User: A phenylalanine sits in a loop between the helices of this site on a Paenibacillaceae serine/threonine protein phosphatase.

The target is: MKEGRKLFVTDIHGEYRGLIELLREMDYDGFTDRLTVGGDLIDRGPDSALVVRYLRMLQRIHPERVTVLTGNHEEMLRWYLEKRSNMWLIHGGAEALASFDRTFEDETESRASFEWLLGLPMVAQDDEYVYTHAGFMPDQPLDAQSRDVLWMTEREFYAYPAESILRATGGKTVVHGHTPCEFICCDGARLNCDLGSHTYAIEESRGLALVDLTNGEYAVYRGGTGDVSRRVWRKG

The starting minibinder is: EKFTREEYAVLISQYLRAQIRRRGIGASVADFREEIAAAVERLVDEADRLSDEELRERIIEIVREELASR

This is the structural model for those sequences.
């Protein structure tokens, strides 16, 4: 039996059913596996509040084995709550508010959820991987990144040579999301795990991936059909 | 704070499924539906008196007991 896996999911965007189906498909065990969530838990999809409540529950029960990062959608929520911008509402935040209203009768629980979301870190790492929502600026320390990196596009991040990224991470592979892609493949330094959940315009193109970093595979949930399939991301 | 019944059922089911697979048992989580429901009611009744660490350990105990009964 395996000692425990490193699992990653990102850009859930309120896809609670898909998240649960993926965890079931991969036989997730919170007592031995380590789960990292790459941000963008909320917005667009139908069940932002359920995703948040579930991940808070998992982190509370498994505090050393569940890491949740912030994304640019949680940053937009921050701006909204601080009265700095209403941009959030037109980027999926209206759907998120509706989910919180349906899910919580007590405003205290919604407020606690928002406070938890606003406290999420931008970066985490272990002995093999650096985890981030979108990317980072390799000429700055990992612990001193501007919050602007939450908005980094794939074009911007991948303009850096792989060697520059590996030097900045001490040889660790970066695992991230934010800019959707069609399949998961490592370029030697970076692994984009965002398959466009509630993001691609064409529903059939949308997927949510639960990625097994230890065994080099992943499961994909397709919201249009409810299908879950297995794929491989590690070359060789 | 305590979790909903559904959340307790998810926690128990996740660990139970992993243990069934790990031990090669020819059962599924569905075969334990009544046991899980009873365990959930126990946890709902006890939750206010348990720390998060105690709750975690109680889930491990519940699953161990359910598997030992089969």
């Amino acid at each position: 039996m395996k000692e425990g896996r490193k699992l990653f999911v990102t850009d859930i965007h309120g896809e609670y059913r898909g998240l649960i189906e993926l965890l079931r498909e991969m036989d997730y065990d919170g007592f031995t596996d380590r789960l990292t969530v790459g941000g963008d838990l909320i917005d667009r999809g139908p069940d932002s509040a359920l995703v948040v409540r579930y991940l808070r529950m998992l982190q509370r029960i498994h505090p050393e084995r569940v890491t949740v990062l912030t994304g640019n959608h949680e940053e937009m929520l921050r701006w909204y709550l601080e009265k700095r911008s209403n941009m959030w509402l037109i980027h999926g935040g209206a759907e998120a508010l509706a989910s919180f209203d349906r899910t919580f009768e007590d405003e205290t629980e919604s407020r606690a959820s928002f406070e938890w979301l606003l406290g999420l870190p931008m970066v985490a790492q272990d002995d093999e991987y650096v985890y981030t929502h979108a990317g980072f600026m390799p000429d700055q320390p990992l612990d001193a990144q501007s919050r602007d990196v939450l908005w980094m596009t794939e074009r911007e991040f991948y303009a850096y040579p792989a060697e520059s990224i590996l030097r900045a991470t001490g040889g660790k592979t970066v695992v991230h999301g934010h800019t959707p892609c069609e399949f998961i493949c490592c370029d030697g330094a970076r692994l984009n795990c965002d398959l466009g959940s509630h993001t691609y315009a064409i529903e059939e193109s949308r997927g949510l991936a639960l990625v097994d970093l230890t065994n080099g595979e992943y499961a994909v949930y397709r919201g249009g059909t409810g299908d879950v399939s297995r794929r491989v991301w590690r070359k060789g | 704070e305590k979790f909903t019944r559904e959340e307790y059922a998810v926690l128990i089911s996740q660990y139970l499924r992993a243990q069934i697979r790990r031990r090669g048992i020819g059962a599924s989580v569905a075969d334990f539906r009544e046991e899980i429901a009873a365990a959930v009611e126990r946890l709902v009744d006890e939750a206010d008196r348990l720390s998060d660490e105690e709750l975690r350990e109680r889930i491990i105990e519940i699953v161990r007991e359910e598997l030992a009964s089969r």

How do they meet?

Model: These structures and outcomes are predictions, with no binding measurements behind them. Binder helices 1 and 3 both touch that phenylalanine, target Phe31. Helix 1 also meets the target's acidic loop residues Asp27 and Asp29 and its helical Tyr54 and Met57, while helix 3 reaches target Arg60 and Ile61.

User: What does Y15H do?

Model: The modelled interface improves greatly, and this candidate becomes the parent sequence. In binder helix 1, Tyr15 rests against target Asp29 and Phe31. Histidine keeps both contacts and adds a hydrogen bond to Asp29, probably because its smaller ring places a donor near the carboxylate.

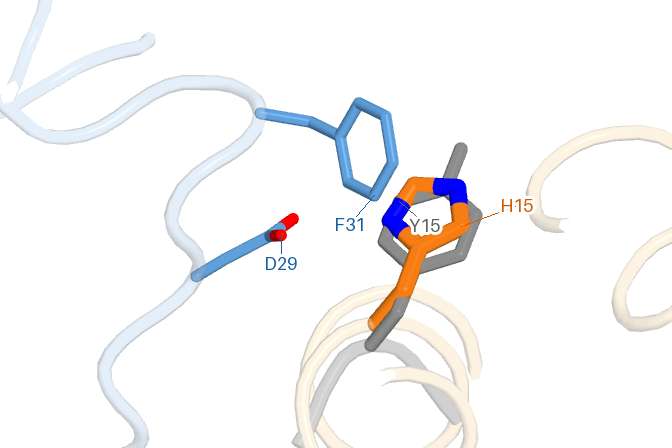
Y15H beside target Asp29 and Phe31, with the old side chain gray, the new one orange and target residues blue. The close-ups each come from a single predicted structure, whose polar contacts are dashed; the text counts only contacts that most of the models share.

User: And R22K/R56M?

Model: The modelled interface deteriorates, so the parent sequence stays. Binder Arg22 only grazes target Thr32, and lysine finds no lasting partner. In helix 3, binder Arg56 lies against target Phe31 and Ile61 and hydrogen-bonds to the Ile61 backbone; methionine retains only Phe31. That loss may be the cause, but neither substitution is tested alone.

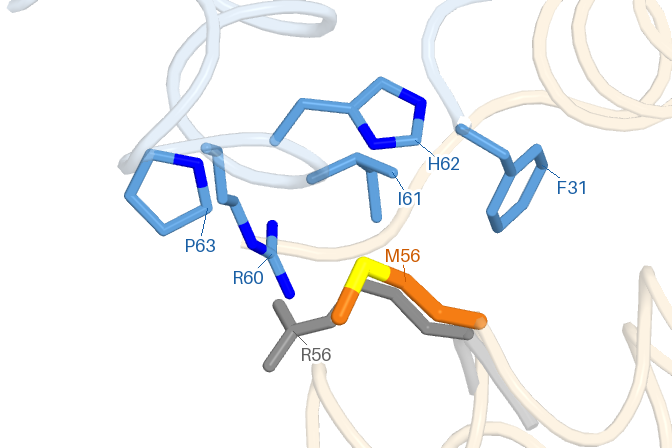
R56M with target Phe31, Ile61 and neighboring residues.

User: How does E7A/L11R fare?

Model: It makes the modelled interface deteriorate sharply, with no reliable placement of the binder. In the parent sequence, helix 1 residue Glu7 forms a salt bridge with target Arg53 and touches Met57, while binder Leu11 covers target Met57 and Ile61. Removing the acid and putting a charge on that nonpolar patch could both contribute.

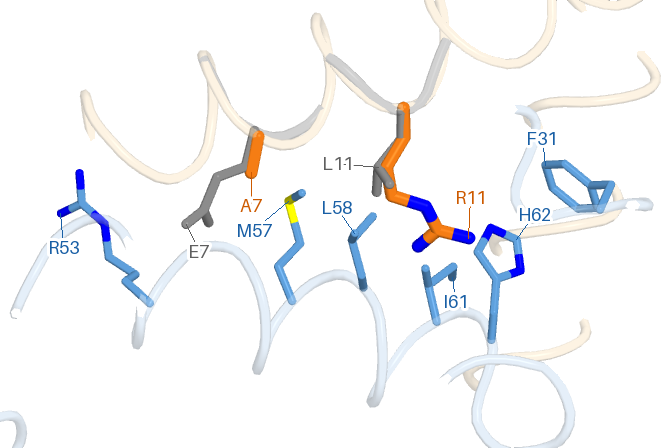
E7A/L11R laid onto the parent's pose, near target Arg53, Met57 and Ile61.

User: What about E1M?

Model: The modelled interface improves, and the substitution is carried forward. Neither glutamate nor methionine holds a steady target contact at the binder's N-terminus here, and binder Asp52 loses its salt bridge to target Arg60. The contacts don't explain the gain.

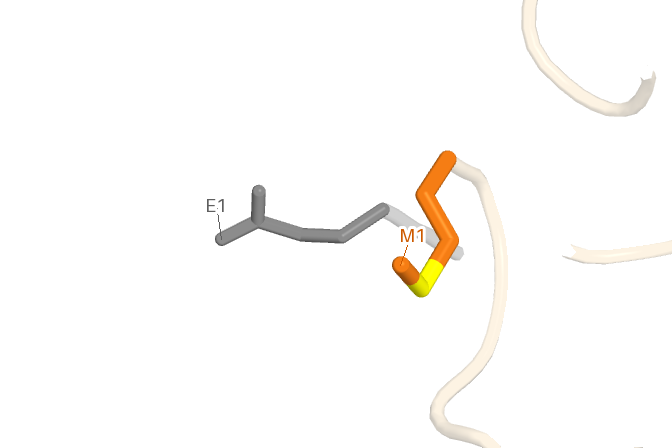
E1M, with no target residue close enough to draw.

User: What happens with L55K?

Model: The modelled interface is essentially unchanged, and leucine stays. Binder Leu55, in helix 3, sits against target Ile61, which lysine merely brushes. The binder's first two residues also rearrange, with Met1 reaching target Arg56 and Met57, which may compensate.

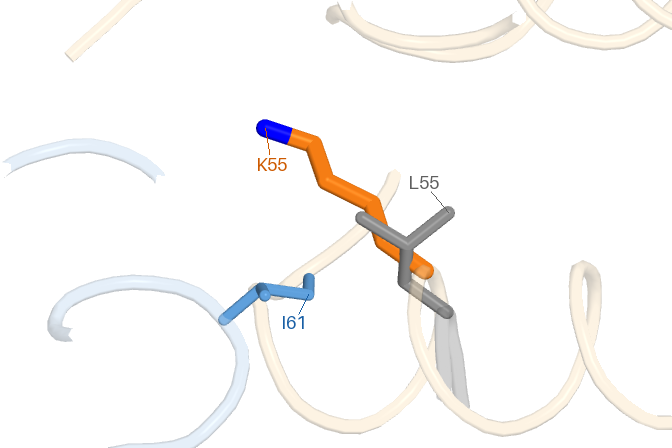
L55K beside target Ile61.

User: And H15N?

Model: This candidate's modelled interface deteriorates, so histidine remains. Asparagine still hydrogen-bonds to target Asp29 and touches Phe31, but loses the packing against Asp29. Since tyrosine offers packing without the bond, histidine's advantage seems to be supplying both.

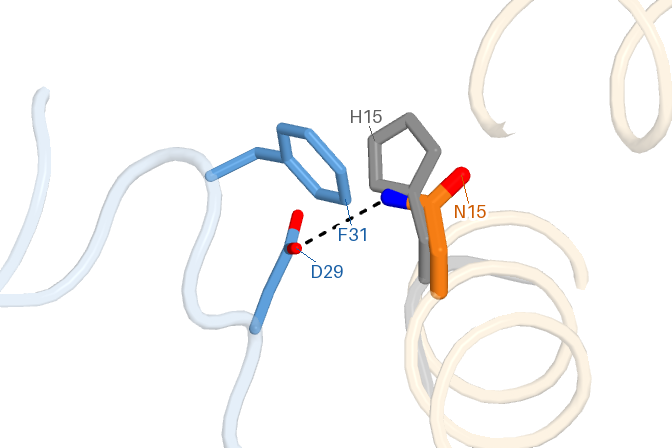
H15N beside target Asp29 and Phe31.

User: What does R21V do?

Model: The modelled interface deteriorates badly. Binder Arg21, in helix 1, lies along target Asp27 and forms a salt bridge with it. Short, uncharged valine hardly reaches that acid, which likely accounts for the setback despite some new contacts elsewhere.

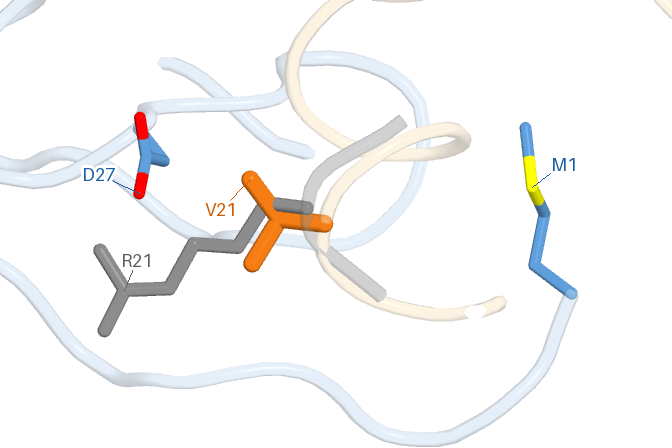
R21V with target Met1 and Asp27.

User: How about R22D?

Model: There is a large deterioration in the modelled interface. In the current parent sequence, binder Arg22 forms a salt bridge with target Asp29; aspartate makes no stable contact. Placing a negative charge beside this acidic loop plausibly adds repulsion. Both helix 1 arginines, Arg21 and Arg22, are retained.

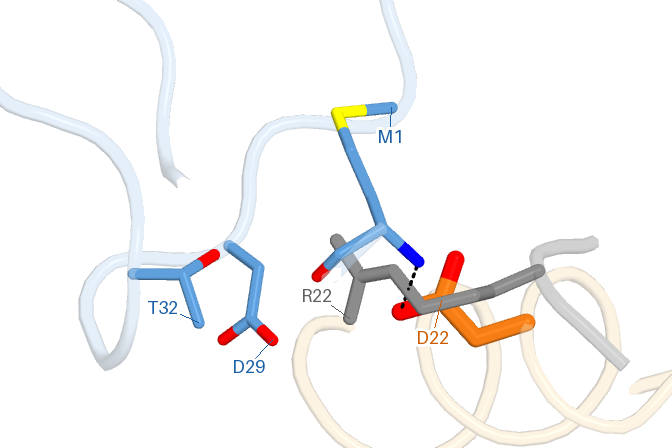
R22D with target Met1, Asp29 and Thr32.

User: What comes of V10L/I60K?

Model: The modelled interface improves, and both substitutions enter the parent sequence. In helix 1, binder Val10 touches target Met57, whereas the longer leucine reaches Ile20 and Tyr54. In helix 3, binder Lys60 contacts target Phe31 as isoleucine does. Binder Glu6 also gains a hydrogen bond to target Tyr16, and binder Glu7 a salt bridge to target Arg53, although the bridge from binder Arg22 disappears. Better nonpolar filling by leucine is a reasonable guess, but the credit can't be divided.

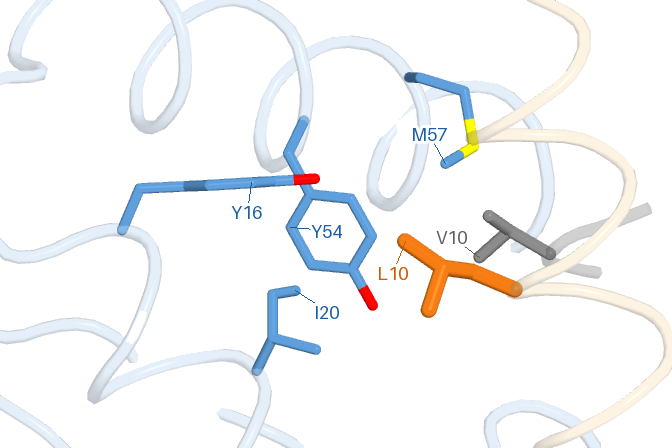
V10L among target Tyr16, Ile20, Tyr54 and Met57.

User: And I59V?

Model: The modelled interface holds level, so isoleucine is kept. Both side chains touch target Phe31 from binder helix 3, suggesting that the extra carbon adds little.

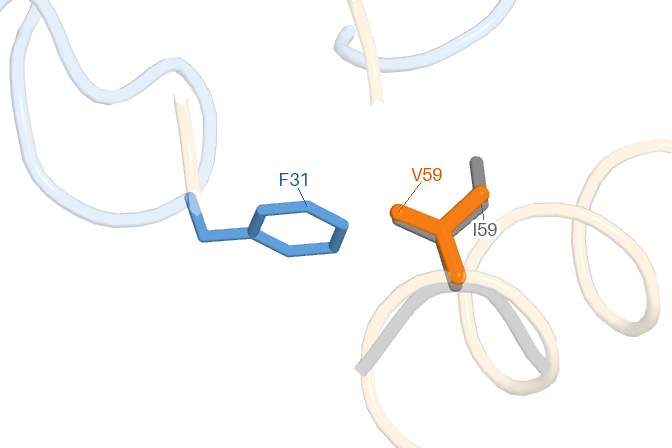
I59V beside target Phe31.

User: How does H15L/L55W fare?

Model: The modelled interface deteriorates severely, and no dependable binding arrangement emerges. Leucine cannot make binder His15's hydrogen bond to target Asp29, and tryptophan may be too bulky where binder Leu55 meets target Ile61. Either or both could be responsible, and neither is kept.

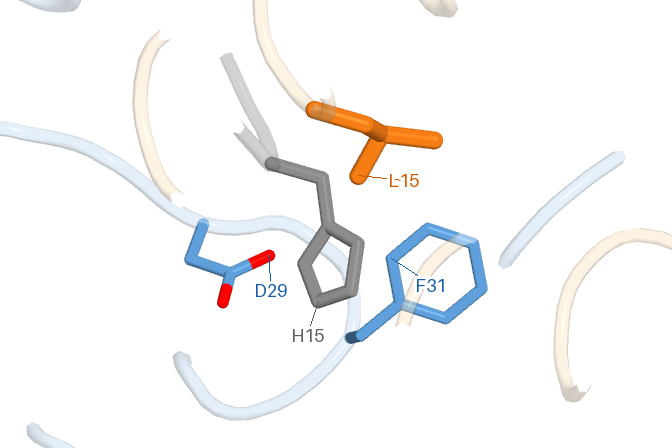
H15L laid onto the parent's pose, beside target Asp29 and Phe31.

User: What about D52E?

Model: It makes little difference to the modelled interface, and aspartate stays. Binder Asp52, in helix 3, nestles against target Arg60 and pairs with its charge. Glutamate loses the packing but keeps the salt bridge, so either acid appears adequate.

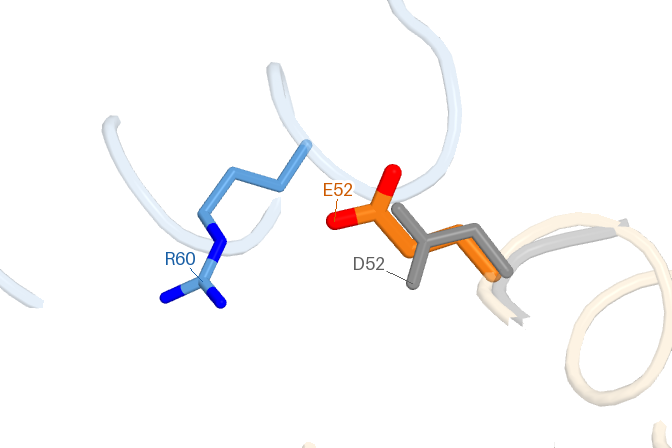
D52E beside target Arg60.

User: What does M1K do?

Model: The modelled interface is much the same, leaving methionine in place. Neither residue engages the target consistently from the binder's terminal loop.

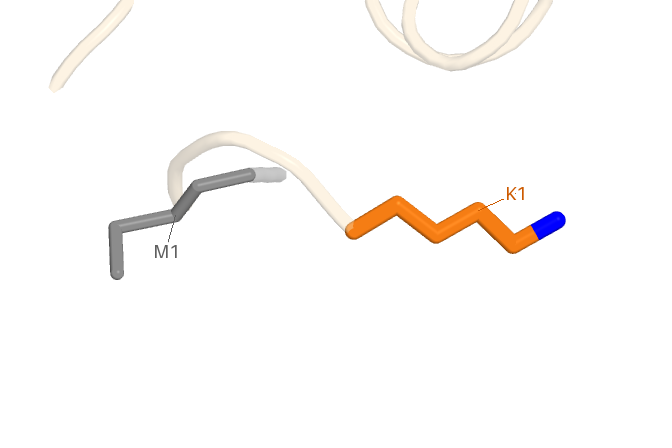
M1K, with the old binder laid onto the new pose and no target residue near enough to draw.

User: And L10F/R56L?

Model: The modelled interface deteriorates steeply, and the candidate is dropped. The binder shifts: its Phe10 touches target Tyr54, Met57 and Leu58, giving up leucine's contact with Ile20. Binder Leu56 keeps target Phe31 but loses arginine's packing and backbone hydrogen bond at Ile61. New contacts form elsewhere, but binder Glu6 leaves target Tyr16. The larger ring, the missing bond or both may drive the shift.

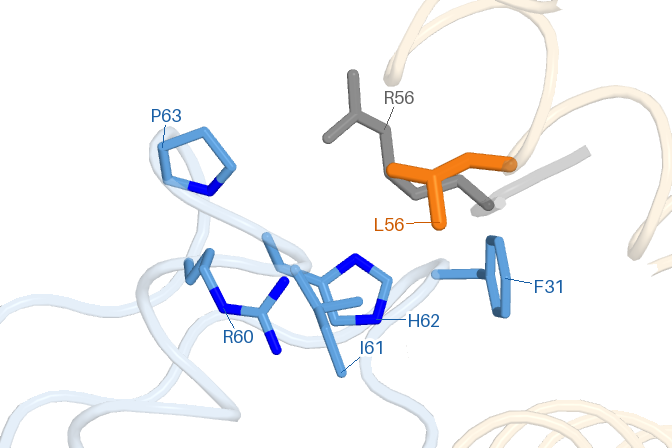
R56L with target Phe31, Ile61 and neighboring residues.

User: What happens with Q14L?

Model: Here the modelled interface deteriorates greatly. Binder Gln14, in helix 1, rests on target Tyr28 and hydrogen-bonds to Tyr54. Leucine instead contacts target Leu23 and Arg24, while binder Phe3 loses target Arg60 and binder Glu6 loses target Tyr16. The glutamine amide probably helps hold the helix in position.

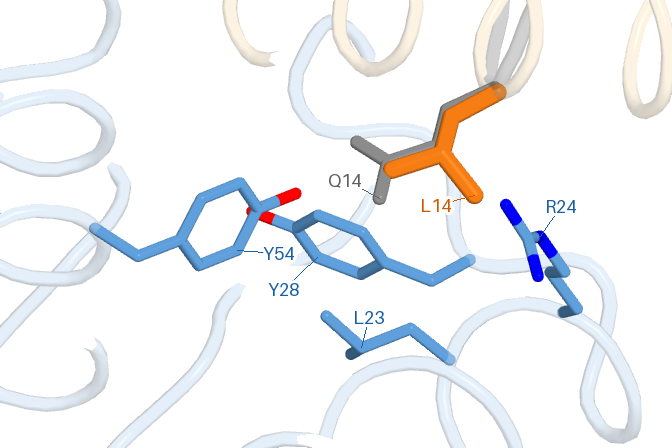
Q14L among target Leu23, Arg24, Tyr28 and Tyr54.

User: Which design is best overall?

Model: The one carrying E1M/V10L/Y15H/I60K, whose modelled interface is confidently predicted and greatly improved over the start.

Its sequence is: MKFTREEYALLISQHLRAQIRRRGIGASVADFREEIAAAVERLVDEADRLSDEELRERIKEIVREELASR

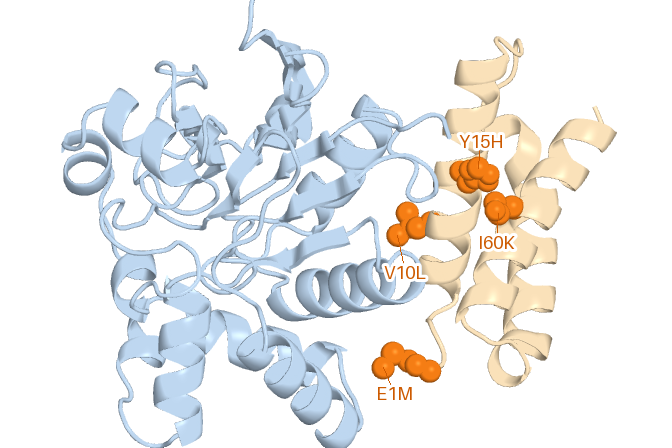
The whole final complex, target pale blue and binder pale orange, with the E1M/V10L/Y15H/I60K side chains as orange spheres.

User: What does this target want from a binder?

Model: The predictions favor polar partners for the target's acidic loop: a compact hydrogen-bonding ring, binder His15, at target Asp29, and a long cation, binder Arg21, at target Asp27. They also favor the amide of binder Gln14 at target Tyr54.

Paired substitutions give less certain support to binder Leu10 and Leu11 on the target's nonpolar Ile20, Tyr54, Met57 and Ile61, binder Glu7 opposite target Arg53, and binder Arg56 spanning target Phe31 and the Ile61 backbone. The binder tolerates glutamate at position 52, lysine at 55 and valine at 59.

The predictions argue against an acid at binder position 22, and against trading the hydrogen-bonding or charged side chains at positions 14 and 21, and possibly 15 and 56, for purely nonpolar ones.